The target is an E2 ubiquitin-conjugating enzyme from Opisthokonta, one of the proteins that carry activated ubiquitin toward its substrates. The site comprises its N-terminal helix and a neighboring strand and loop, where nonpolar patches lie among charged side chains.

Target sequence: MSTSNVENLNPNVIRLVTKELLDLQKNPPEGIRVTLNESDVTDIHAVIEGPEETPYEGGSFEVKLILNRNFPQEPPKGFFLTKIFHPNVAQNGEICVNTLKKDWQPNYGIKHILLTIKCLLIVPNPESALNEEAGKLILEQYENYCSRAKLFTEIHARPSLSK

Starting design, a 72-residue minibinder: MSEEESYKEIFKELIKEVYDYLKGFKDKELLEELEKIAERFKDSGMEDFPEFVRALFKLLFKAVKKEKKKKK

This is the structural model for those sequences.
């Protein structure tokens, strides 16, 4: 049984998202690439490369964005599909809704959310911790946070062997 | 603008955006398939929009997959 959100979104919103996805395919931001999803155009997948000089460096992180009926008044829901140790990411991979909502405006787009997520890898927000252990470590024992995040990256976020 | 006029504009703009993307692949078959999709849905209304989008994305996915094979 398929849950498609296309019927829940204004067709003009779908057109604008489609245009943006195609633009992202042609001119991707550094370290980000979007993959097209044949089954559900509102279930958007991307890969974010771990930024240099972070514990995530060398990792490839698969992310999905889900456009539901509240889009674009609210940002997409975001999930890390690759397991990650990060204060703003829950055990199930969900990225903190309040963090994604903070500076969101309805005229922003998919690129903005992906860049926001990349920025979270660079500058985590320990004050909105969904992962309390990671939030405590980054504030109180930063080196231990980095070691745990790097270990998770090495175990779970290795680039795919099949391209 | 009426819903029908708005849908016809959205339809045209989607076809154009996909066309502009696909022409960069320099593959006549992909453009011919897009023309078939445009013809299939030319008289459609808003209720057909999800099916139209699915058809476009199946073609886009095929194009990307085909381009990856050429690089192998």
């Amino acid at each position: 049984m398929s849950t498609s959100n296309v019927e829940n979104l204004n067709p003009n919103v779908i057109r604008l998202v489609t245009k943006e996805l195609l633009d992202l395919q042609k001119n991707p931001p550094e370290g980000i690439r979007v993959t097209l999803n044949e089954s559900d155009v509102t279930d958007i997948h991307a890969v974010i490369e771990g930024p240099e000089e972070t514990p995530y460096e060398g990792g490839s992180f698969e992310v999905k964005l889900i456009l539901n009926r509240n889009f674009p008044q609210e940002p997409p829901k975001g999930f890390f599909l690759t397991k990650i140790f990060h204060p703003n990411v829950a055990q199930n991979g969900e990225i903190c809704v309040n963090t994604l909502k903070k500076d969101w405006q309805p005229n922003y787009g998919i690129k903005h959310i992906l860049l926001t997520i990349k920025c979270l890898l660079i500058v985590p927000n320990p004050e909105s911790a969904l992962n309390e252990e990671a939030g405590k470590l980054i504030l109180e024992q930063y080196e231990n946070y980095c070691s745990r995040a790097k270990l998770f990256t090495e175990i779970h976020a290795r680039p795919s062997l099949s391209k | 603008m009426s819903e029908e006029e708005s849908y016809k504009e959205i339809f045209k703009e989607l076809i154009k955006e996909v066309y502009d993307y696909l022409k960069g692949f320099k593959d006549k078959e992909l453009l011919e398939e897009l023309e078939k999709i445009a013809e299939r849905f030319k008289d459609s209304g808003m209720e057909d929009f999800p099916e139209f989008v699915r058809a476009l994305f199946k073609l886009l996915f095929k194009a990307v997959k085909k381009e990856k094979k050429k690089k192998k």

All structures here are computer models, and every effect on binding is predicted from them rather than measured.

The binder meets the site with helix 1 (positions 7 to 25 here) and helix 3 (positions 46 to 68). Each variant is built on and compared with the incumbent, the best design so far. Changed residues always belong to the binder, and the residues they touch to the target.

The first variant combines p.Leu14Tyr, p.Tyr21His, p.Phe49Tyr and p.Leu60Phe. Leu14 rests on the target's Arg15 and Thr18, Tyr21 on Leu22, Gln25 and Lys26, Phe49 on Pro11 and Ile14, and Leu60 on Leu22. The set is predicted to be very harmful. No reliable arrangement emerges; added bulk or polarity may disrupt the packing.

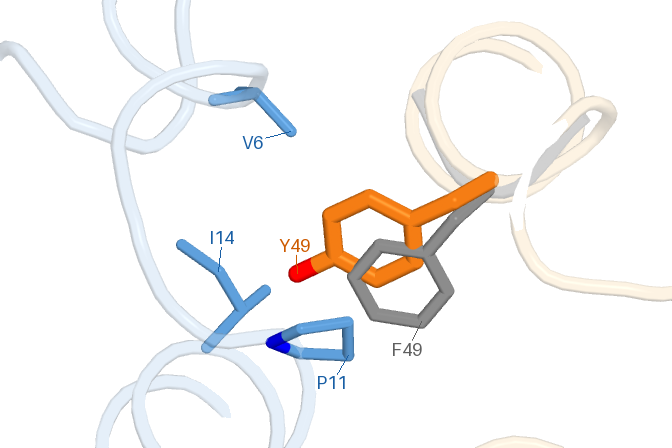
p.Phe49Tyr, laid onto the earlier pose, near target Val6, Pro11 and Ile14, with the old side chain gray, the new orange and target residues blue. The close-ups each come from a single predicted structure, whose polar contacts are dashed; the text goes by what most predictions agree on, which may be fewer bonds.

Next, p.Tyr21Phe removes a hydroxyl beside target Leu22, Gln25 and Lys26, while p.Phe61Tyr adds one beside Glu38. The pair is predicted to strengthen binding and becomes the incumbent. Phe21 keeps Leu22 and Gln25, Tyr61 keeps Glu38, and binder Val64 gains Gln25, although Lys58 loosens from Glu38. Each ring may better match its surroundings in polarity, but neither change is isolated.

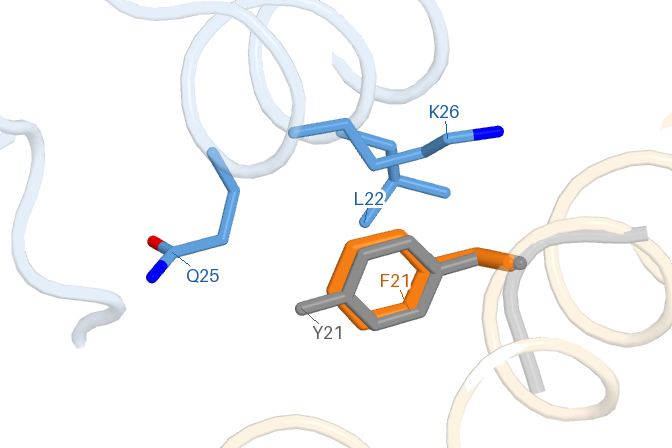
p.Tyr21Phe with target Leu22, Gln25 and Lys26.

With p.Leu14Met and p.Lys58Arg, the original residues respectively contact target Arg15 and Thr18 and graze Glu38. The changes are predicted to be harmless, without gain, so the incumbent stays. Both replacements preserve the chemistry and contacts, and binder Glu17 gains a salt bridge to Arg15.

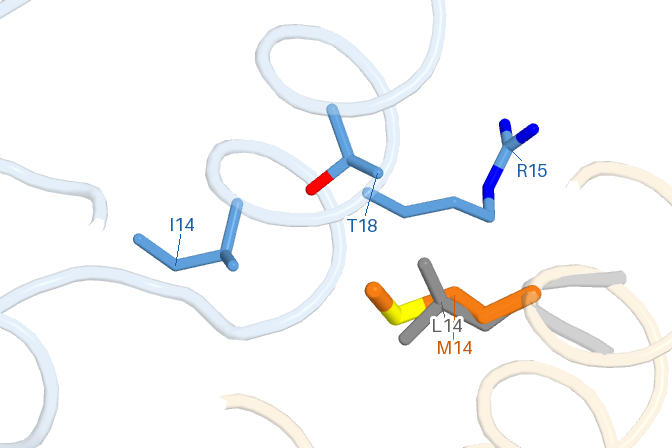
p.Leu14Met with target Ile14, Arg15 and Thr18.

In helix 3, p.Phe49Trp enlarges the ring on target Val6, Pro11 and Ile14, and p.Pro50Lys replaces a contact with Glu7. This variant is predicted to bind more weakly. Lys50 forms a salt bridge to Glu7, but Trp49 loses Val6, suggesting a poorer fit for the larger ring.

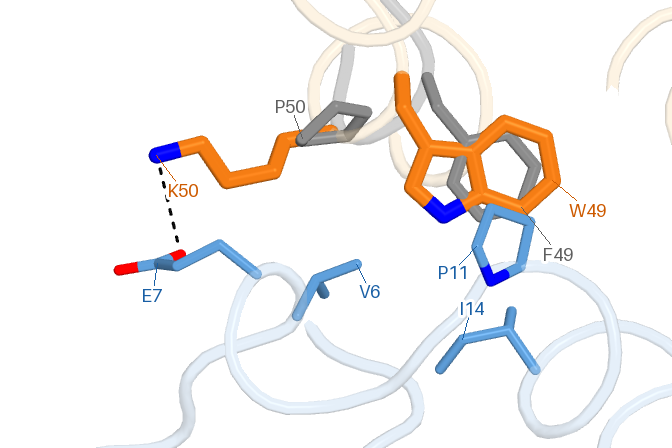
p.Phe49Trp and p.Pro50Lys with target Val6, Glu7, Pro11 and Ile14.

Another variant carries p.Phe21Met (at target Leu22 and Gln25), p.Pro50His (at Glu7), p.Lys58Arg (near Glu38) and p.Leu60Val (at Leu22). It is predicted to weaken binding. The binder shifts: His50 hydrogen-bonds to Ser4 and the Val41 backbone, and Arg58 pairs with Glu38, but binder Met46 and Phe49 leave Pro11. The new polar bonds apparently cannot repay the lost packing.

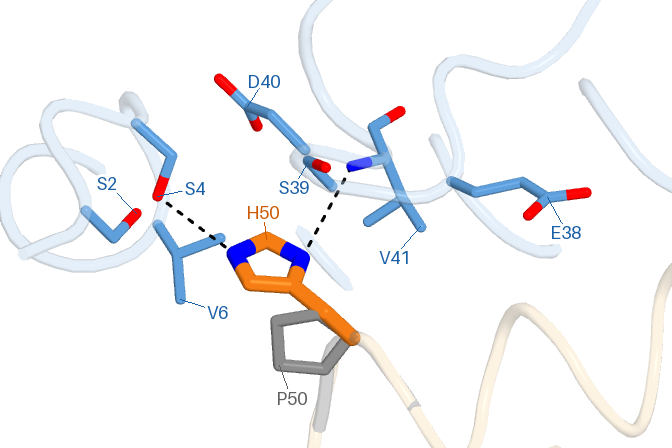
p.Pro50His, with the old binder laid onto the new pose, near target Ser4, Val6, Asp40 and Val41.

The changes p.Leu14Ile and p.Phe57Leu affect two residues touching target Thr18, with Phe57 also reaching Leu21 and Val41. Together they are predicted to weaken binding greatly. Ile14 retains only Arg15, and Leu57 lies against Glu38, Asp40 and Val41. Losing Thr18 from both sides is a plausible cause.

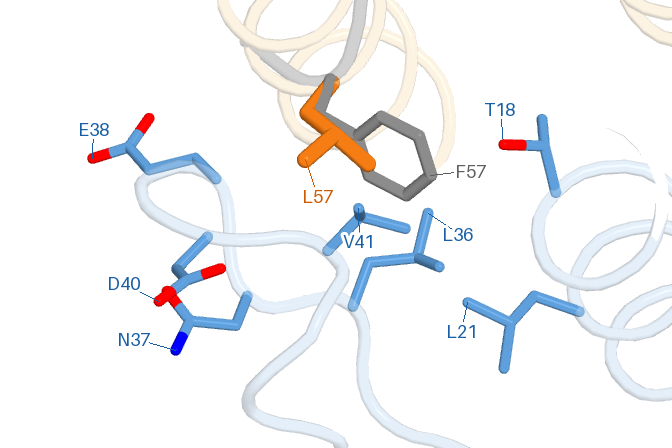
p.Phe57Leu with target Thr18, Leu21, Glu38, Asp40 and Val41.

On helix 1, p.Glu13Trp and p.Glu17Asp alter acids lying against target Arg15 and Lys19, respectively. The combination is predicted to be harmful. Asp17 forms salt bridges to both, but Trp13 offers Arg15 no charge, and binder Ile10 loses its contact with that arginine. Suspicion falls mainly on the tryptophan.

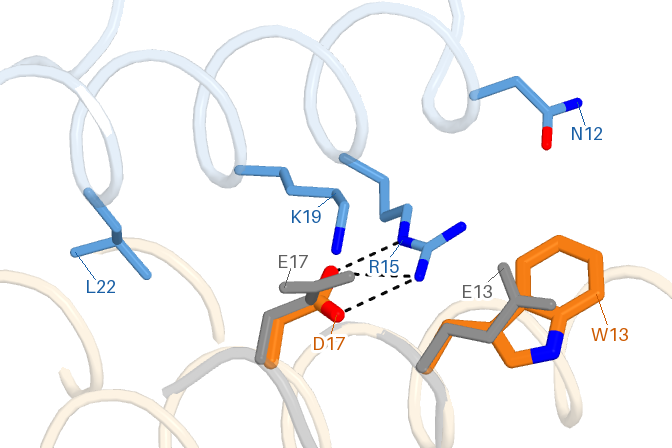
p.Glu17Asp and p.Glu13Trp with target Asn12, Arg15, Lys19 and Leu22.

The next set is p.Phe57Leu (at target Thr18, Leu21 and Val41), p.Lys58Val and p.Tyr61Asn (both by Glu38), and p.Lys68Thr (near the like-charged Arg33). Binding is predicted to weaken. Asn61 hydrogen-bonds to the Leu36 backbone and Thr68 removes a possible repulsion, yet Leu57 again misses Thr18 and Leu21. Giving up both rings may outweigh the gains.

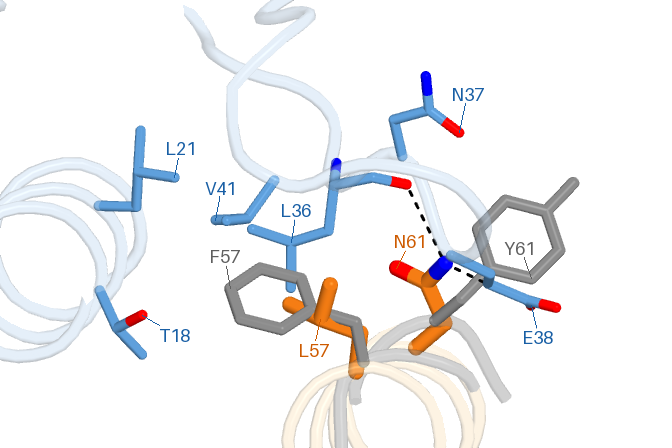
p.Phe57Leu and p.Tyr61Asn with target Thr18, Leu21, Leu36, Glu38 and Val41.

With p.Glu13Met and p.Glu17Lys, the acids facing target Arg15 and Lys19 become neutral and positive. The variant is predicted to bind far more weakly. It docks elsewhere, with Met13 on Tyr142 and Lys17 by Glu53 and Thr54, probably because the charges no longer complement the original site.

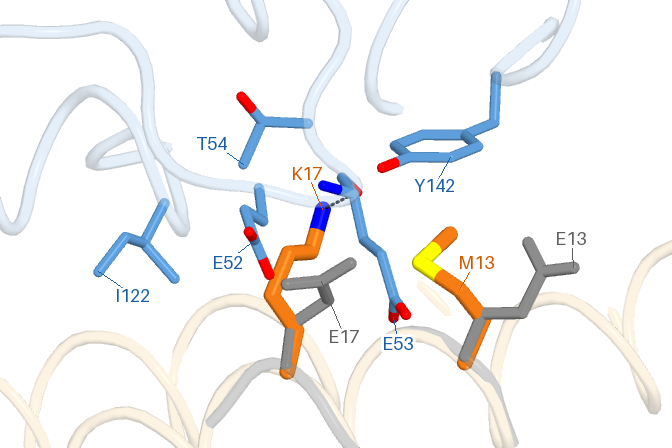
p.Glu17Lys and p.Glu13Met, with the old binder laid onto the new pose, near target Glu53, Thr54 and Tyr142.

A further variant joins p.Leu14Asn (at target Arg15 and Thr18), p.Glu17Asn (at Lys19), p.Phe49Leu (at Val6, Pro11 and Ile14) and p.Lys58Glu (near Glu38). It is predicted to be very harmful. The binder relocates toward Ile122, Val123 and Asn125, plausibly because both nonpolar packing and charge matching suffer.

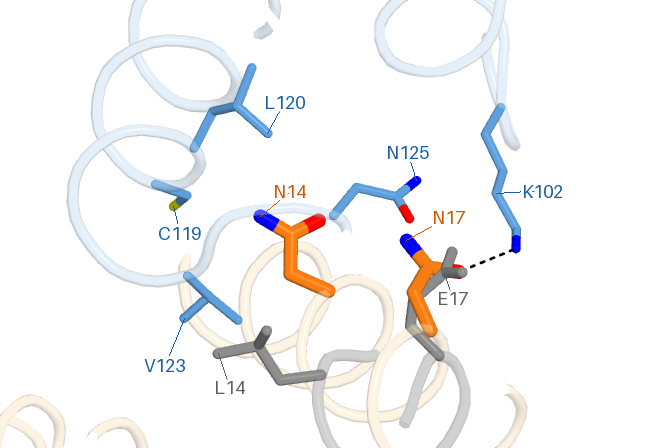
p.Leu14Asn and p.Glu17Asn, with the old binder laid onto the new pose, near target Val123 and Asn125.

Then come p.Ile10Leu (at target Pro11, Asn12 and Arg15), p.Arg54His (skimming Glu38 and Ser39), p.Phe57Glu (at Thr18, Leu21 and Val41) and p.Val64Gly (at Gln25). These are predicted to weaken binding sharply, leaving the binder's placement uncertain. Glu57 would bring negative charge near an acidic loop, and glycine may destabilize helix 3.

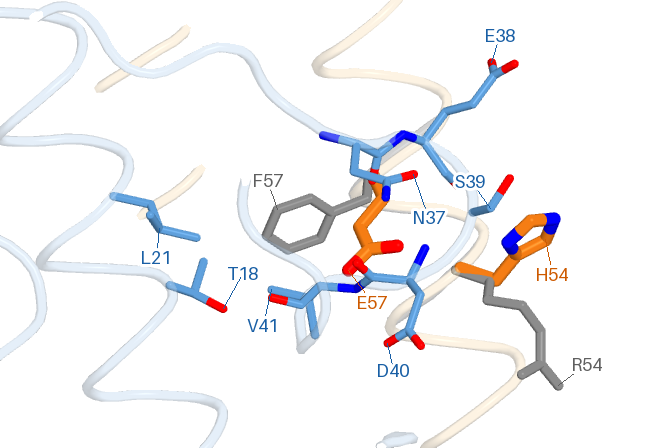
p.Phe57Glu and p.Arg54His, laid onto the earlier pose, near target Thr18, Leu21, Glu38, Ser39 and Val41.

The changes p.Phe49Trp, p.Phe57Gln, p.Tyr61Glu and p.Val64Leu run along helix 3, where the original residues touch target Pro11 and Ile14, Thr18 and Val41, Glu38, and Gln25, respectively. Much weaker binding is predicted, and no dependable docking is found. Repulsion between Glu61 and target Glu38 could contribute.

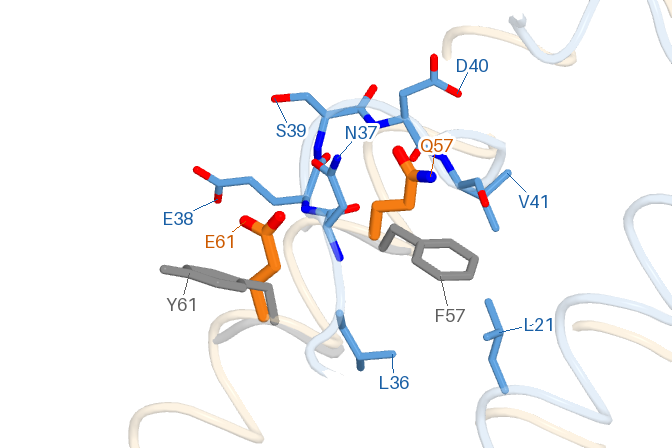
p.Phe57Gln and p.Tyr61Glu, laid onto the earlier pose, near target Leu21, Leu36, Glu38 and Val41.

In p.Ile10Glu with p.Phe57Val, one original residue covers target Pro11, Asn12 and Arg15, the other Thr18, Leu21 and Val41. The pair is predicted to be very harmful. The model cannot place the binder with confidence; an acid probably covers proline poorly.

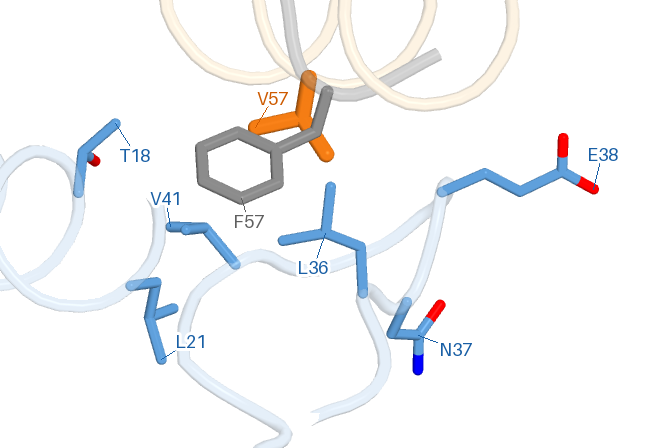
p.Phe57Val with target Thr18, Leu21, Glu38 and Val41.

The following variant combines p.Glu17His (at target Lys19), p.Val18Ile (brushing Leu22), p.Phe21Lys (at Leu22 and Gln25) and p.Arg54Leu (skimming Glu38 and Ser39). It is predicted to bind far more weakly, without a convincing orientation. Removing an acid and adding a lysine likely suits target Lys19 and Lys26 badly.

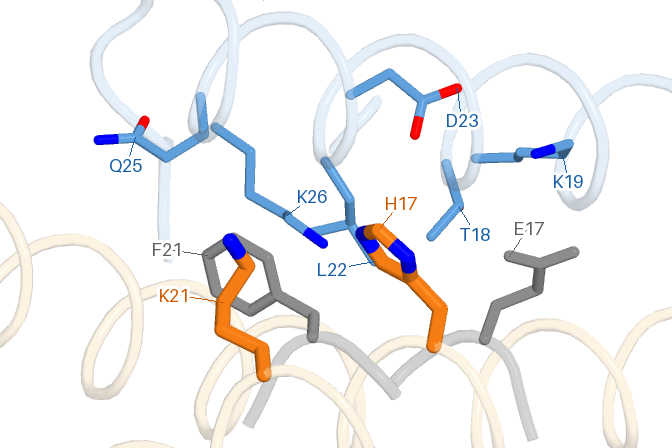
p.Phe21Lys and p.Glu17His, laid onto the earlier pose, near target Lys19, Leu22, Gln25 and Lys26.

With p.Leu14Val and p.Val53Phe, the side chain on target Arg15 and Thr18 shrinks while that on Val6 and Ile14 grows. Binding is predicted to weaken greatly. Phe53 reaches Thr18 but leaves Val6, and Val14 loses Thr18, as Ile14 did. Side chains branched near the backbone may lack the necessary reach at binder position 14.

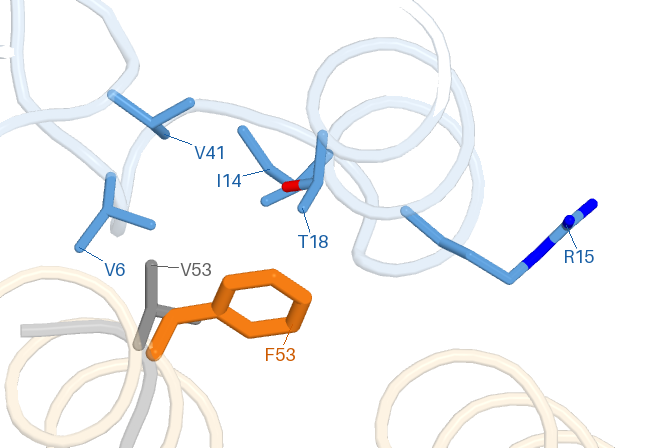
p.Val53Phe with target Val6, Ile14, Arg15, Thr18 and Val41.

Another combination is p.Leu14Met (at target Arg15 and Thr18), p.Glu17Asp (at Lys19), p.Phe57Thr (at Thr18, Leu21 and Val41) and p.Lys58Arg (near Glu38). This variant is predicted to bind more tightly and becomes the incumbent. Met14 holds Thr18, Asp17 bridges Arg15 and Lys19, and Thr57 lies on Glu38 and Val41. Binder Arg54 gains a salt bridge to Glu7, and Tyr61 reaches Leu36. The methionine and arginine were neutral together earlier, pointing toward Asp17, Thr57 or their combination with the rest. Position 57 evidently need not be aromatic, perhaps provided that position 14 still covers Thr18 and the other contacts survive.

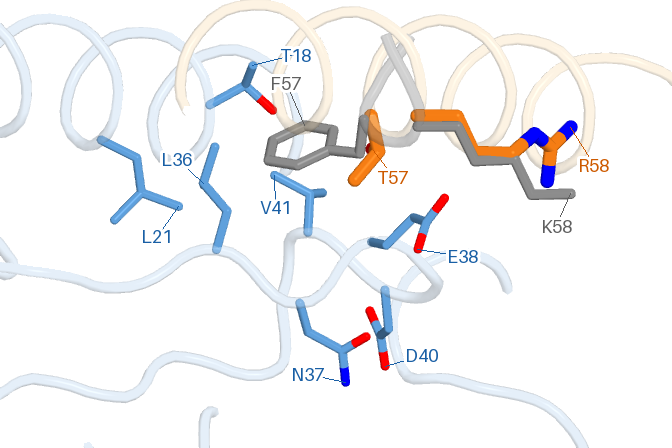
p.Phe57Thr and p.Lys58Arg with target Thr18, Leu21, Glu38 and Val41.

The changes p.Lys12Arg and p.Lys62His involve residues without lasting target contacts. They are predicted to be harmless, leaving the incumbent in place. Neither replacement engages the target, which probably explains the tolerance, although binder Ile10 slips off Arg15.

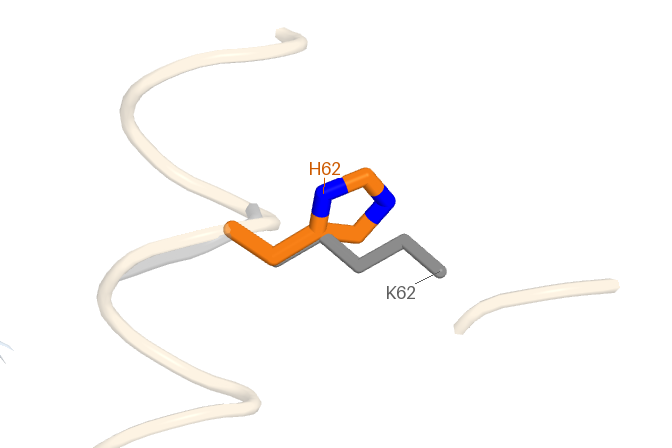
p.Lys62His, with no target residue close enough to draw.

Next are p.Tyr7His (no stable contact), p.Ile10Val (at target Pro11, Asn12 and Arg15), p.Asp17Ser (bridging Arg15 and Lys19) and p.Tyr61Pro (at Leu36 and Glu38). They are predicted to be very harmful. The binder moves toward Glu52 and Tyr142; lost salt bridges and a proline within helix 3 are likely contributors.

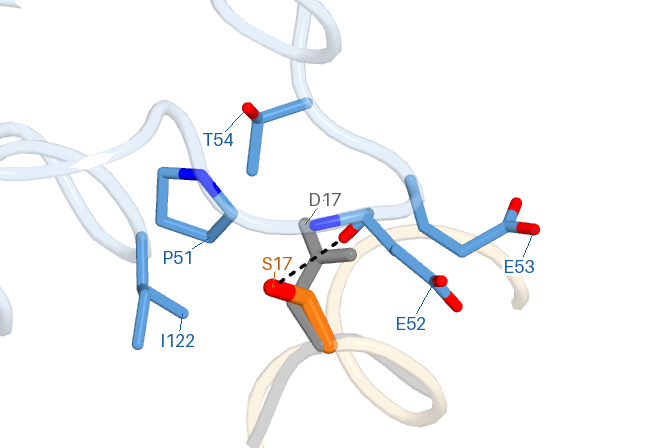
p.Asp17Ser, with the old binder laid onto the new pose, near target Pro51, Glu52 and Glu53.

With p.Tyr7Val and p.Phe49Ile, the first residue has no stable partner and the second covers target Pro11 and Ile14. The variant is predicted to bind much more weakly. Ile49 keeps only Pro11, and binder Arg54 loses its salt bridge to Glu7. Isoleucine may underfill the patch, though an indirect effect of losing Tyr7 remains possible.

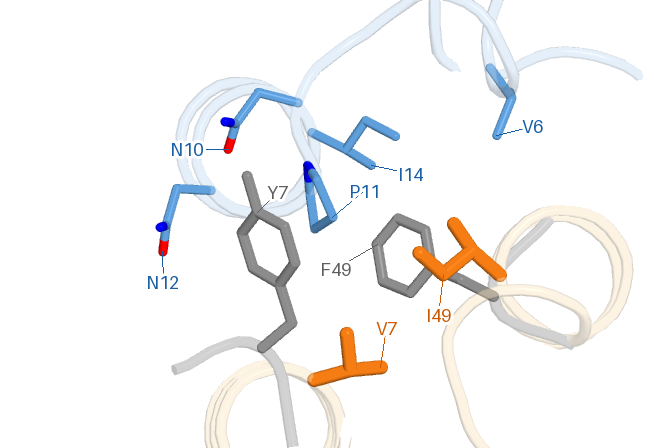
p.Phe49Ile and p.Tyr7Val with target Val6, Pro11, Asn12 and Ile14.

The best design carries p.Leu14Met, p.Glu17Asp, p.Tyr21Phe, p.Phe57Thr, p.Lys58Arg and p.Phe61Tyr. Its interface is confidently modelled, and it is predicted to bind far more tightly than the starting design.

Final sequence: MSEEESYKEIFKEMIKDVYDFLKGFKDKELLEELEKIAERFKDSGMEDFPEFVRALTRLLYKAVKKEKKKKK

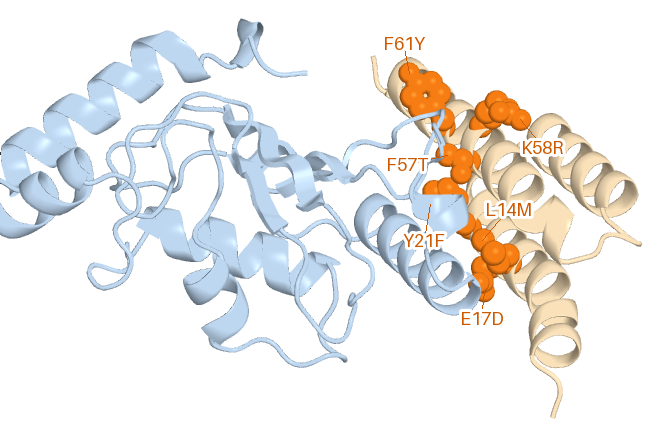
The final complex, with the target pale blue, the binder pale orange and side chains differing from the start as orange spheres.

For this target, the predictions favor nonpolar cover along its first helix: binder Ile10, Met46, Phe49 and Val53 over the patch of Val6, Pro11 and Ile14, methionine or leucine at position 14 reaching Thr18, and Phe21 with Leu60 on Leu22. They favor acids at binder positions 13 and 17 facing Arg15 and Lys19, and Arg54 opposite Glu7. Against the target's loop, small Thr57 and aromatic Tyr61 serve well in combination.

Although most changes are tested only in groups, the predictions argue against removing the acids at 13 and 17, resizing Phe49, placing valine or isoleucine at 14, adding acids beside target Glu38, or interrupting helix 3 with glycine or proline. A new salt bridge or hydrogen bond is not expected to help if the surrounding packing is lost.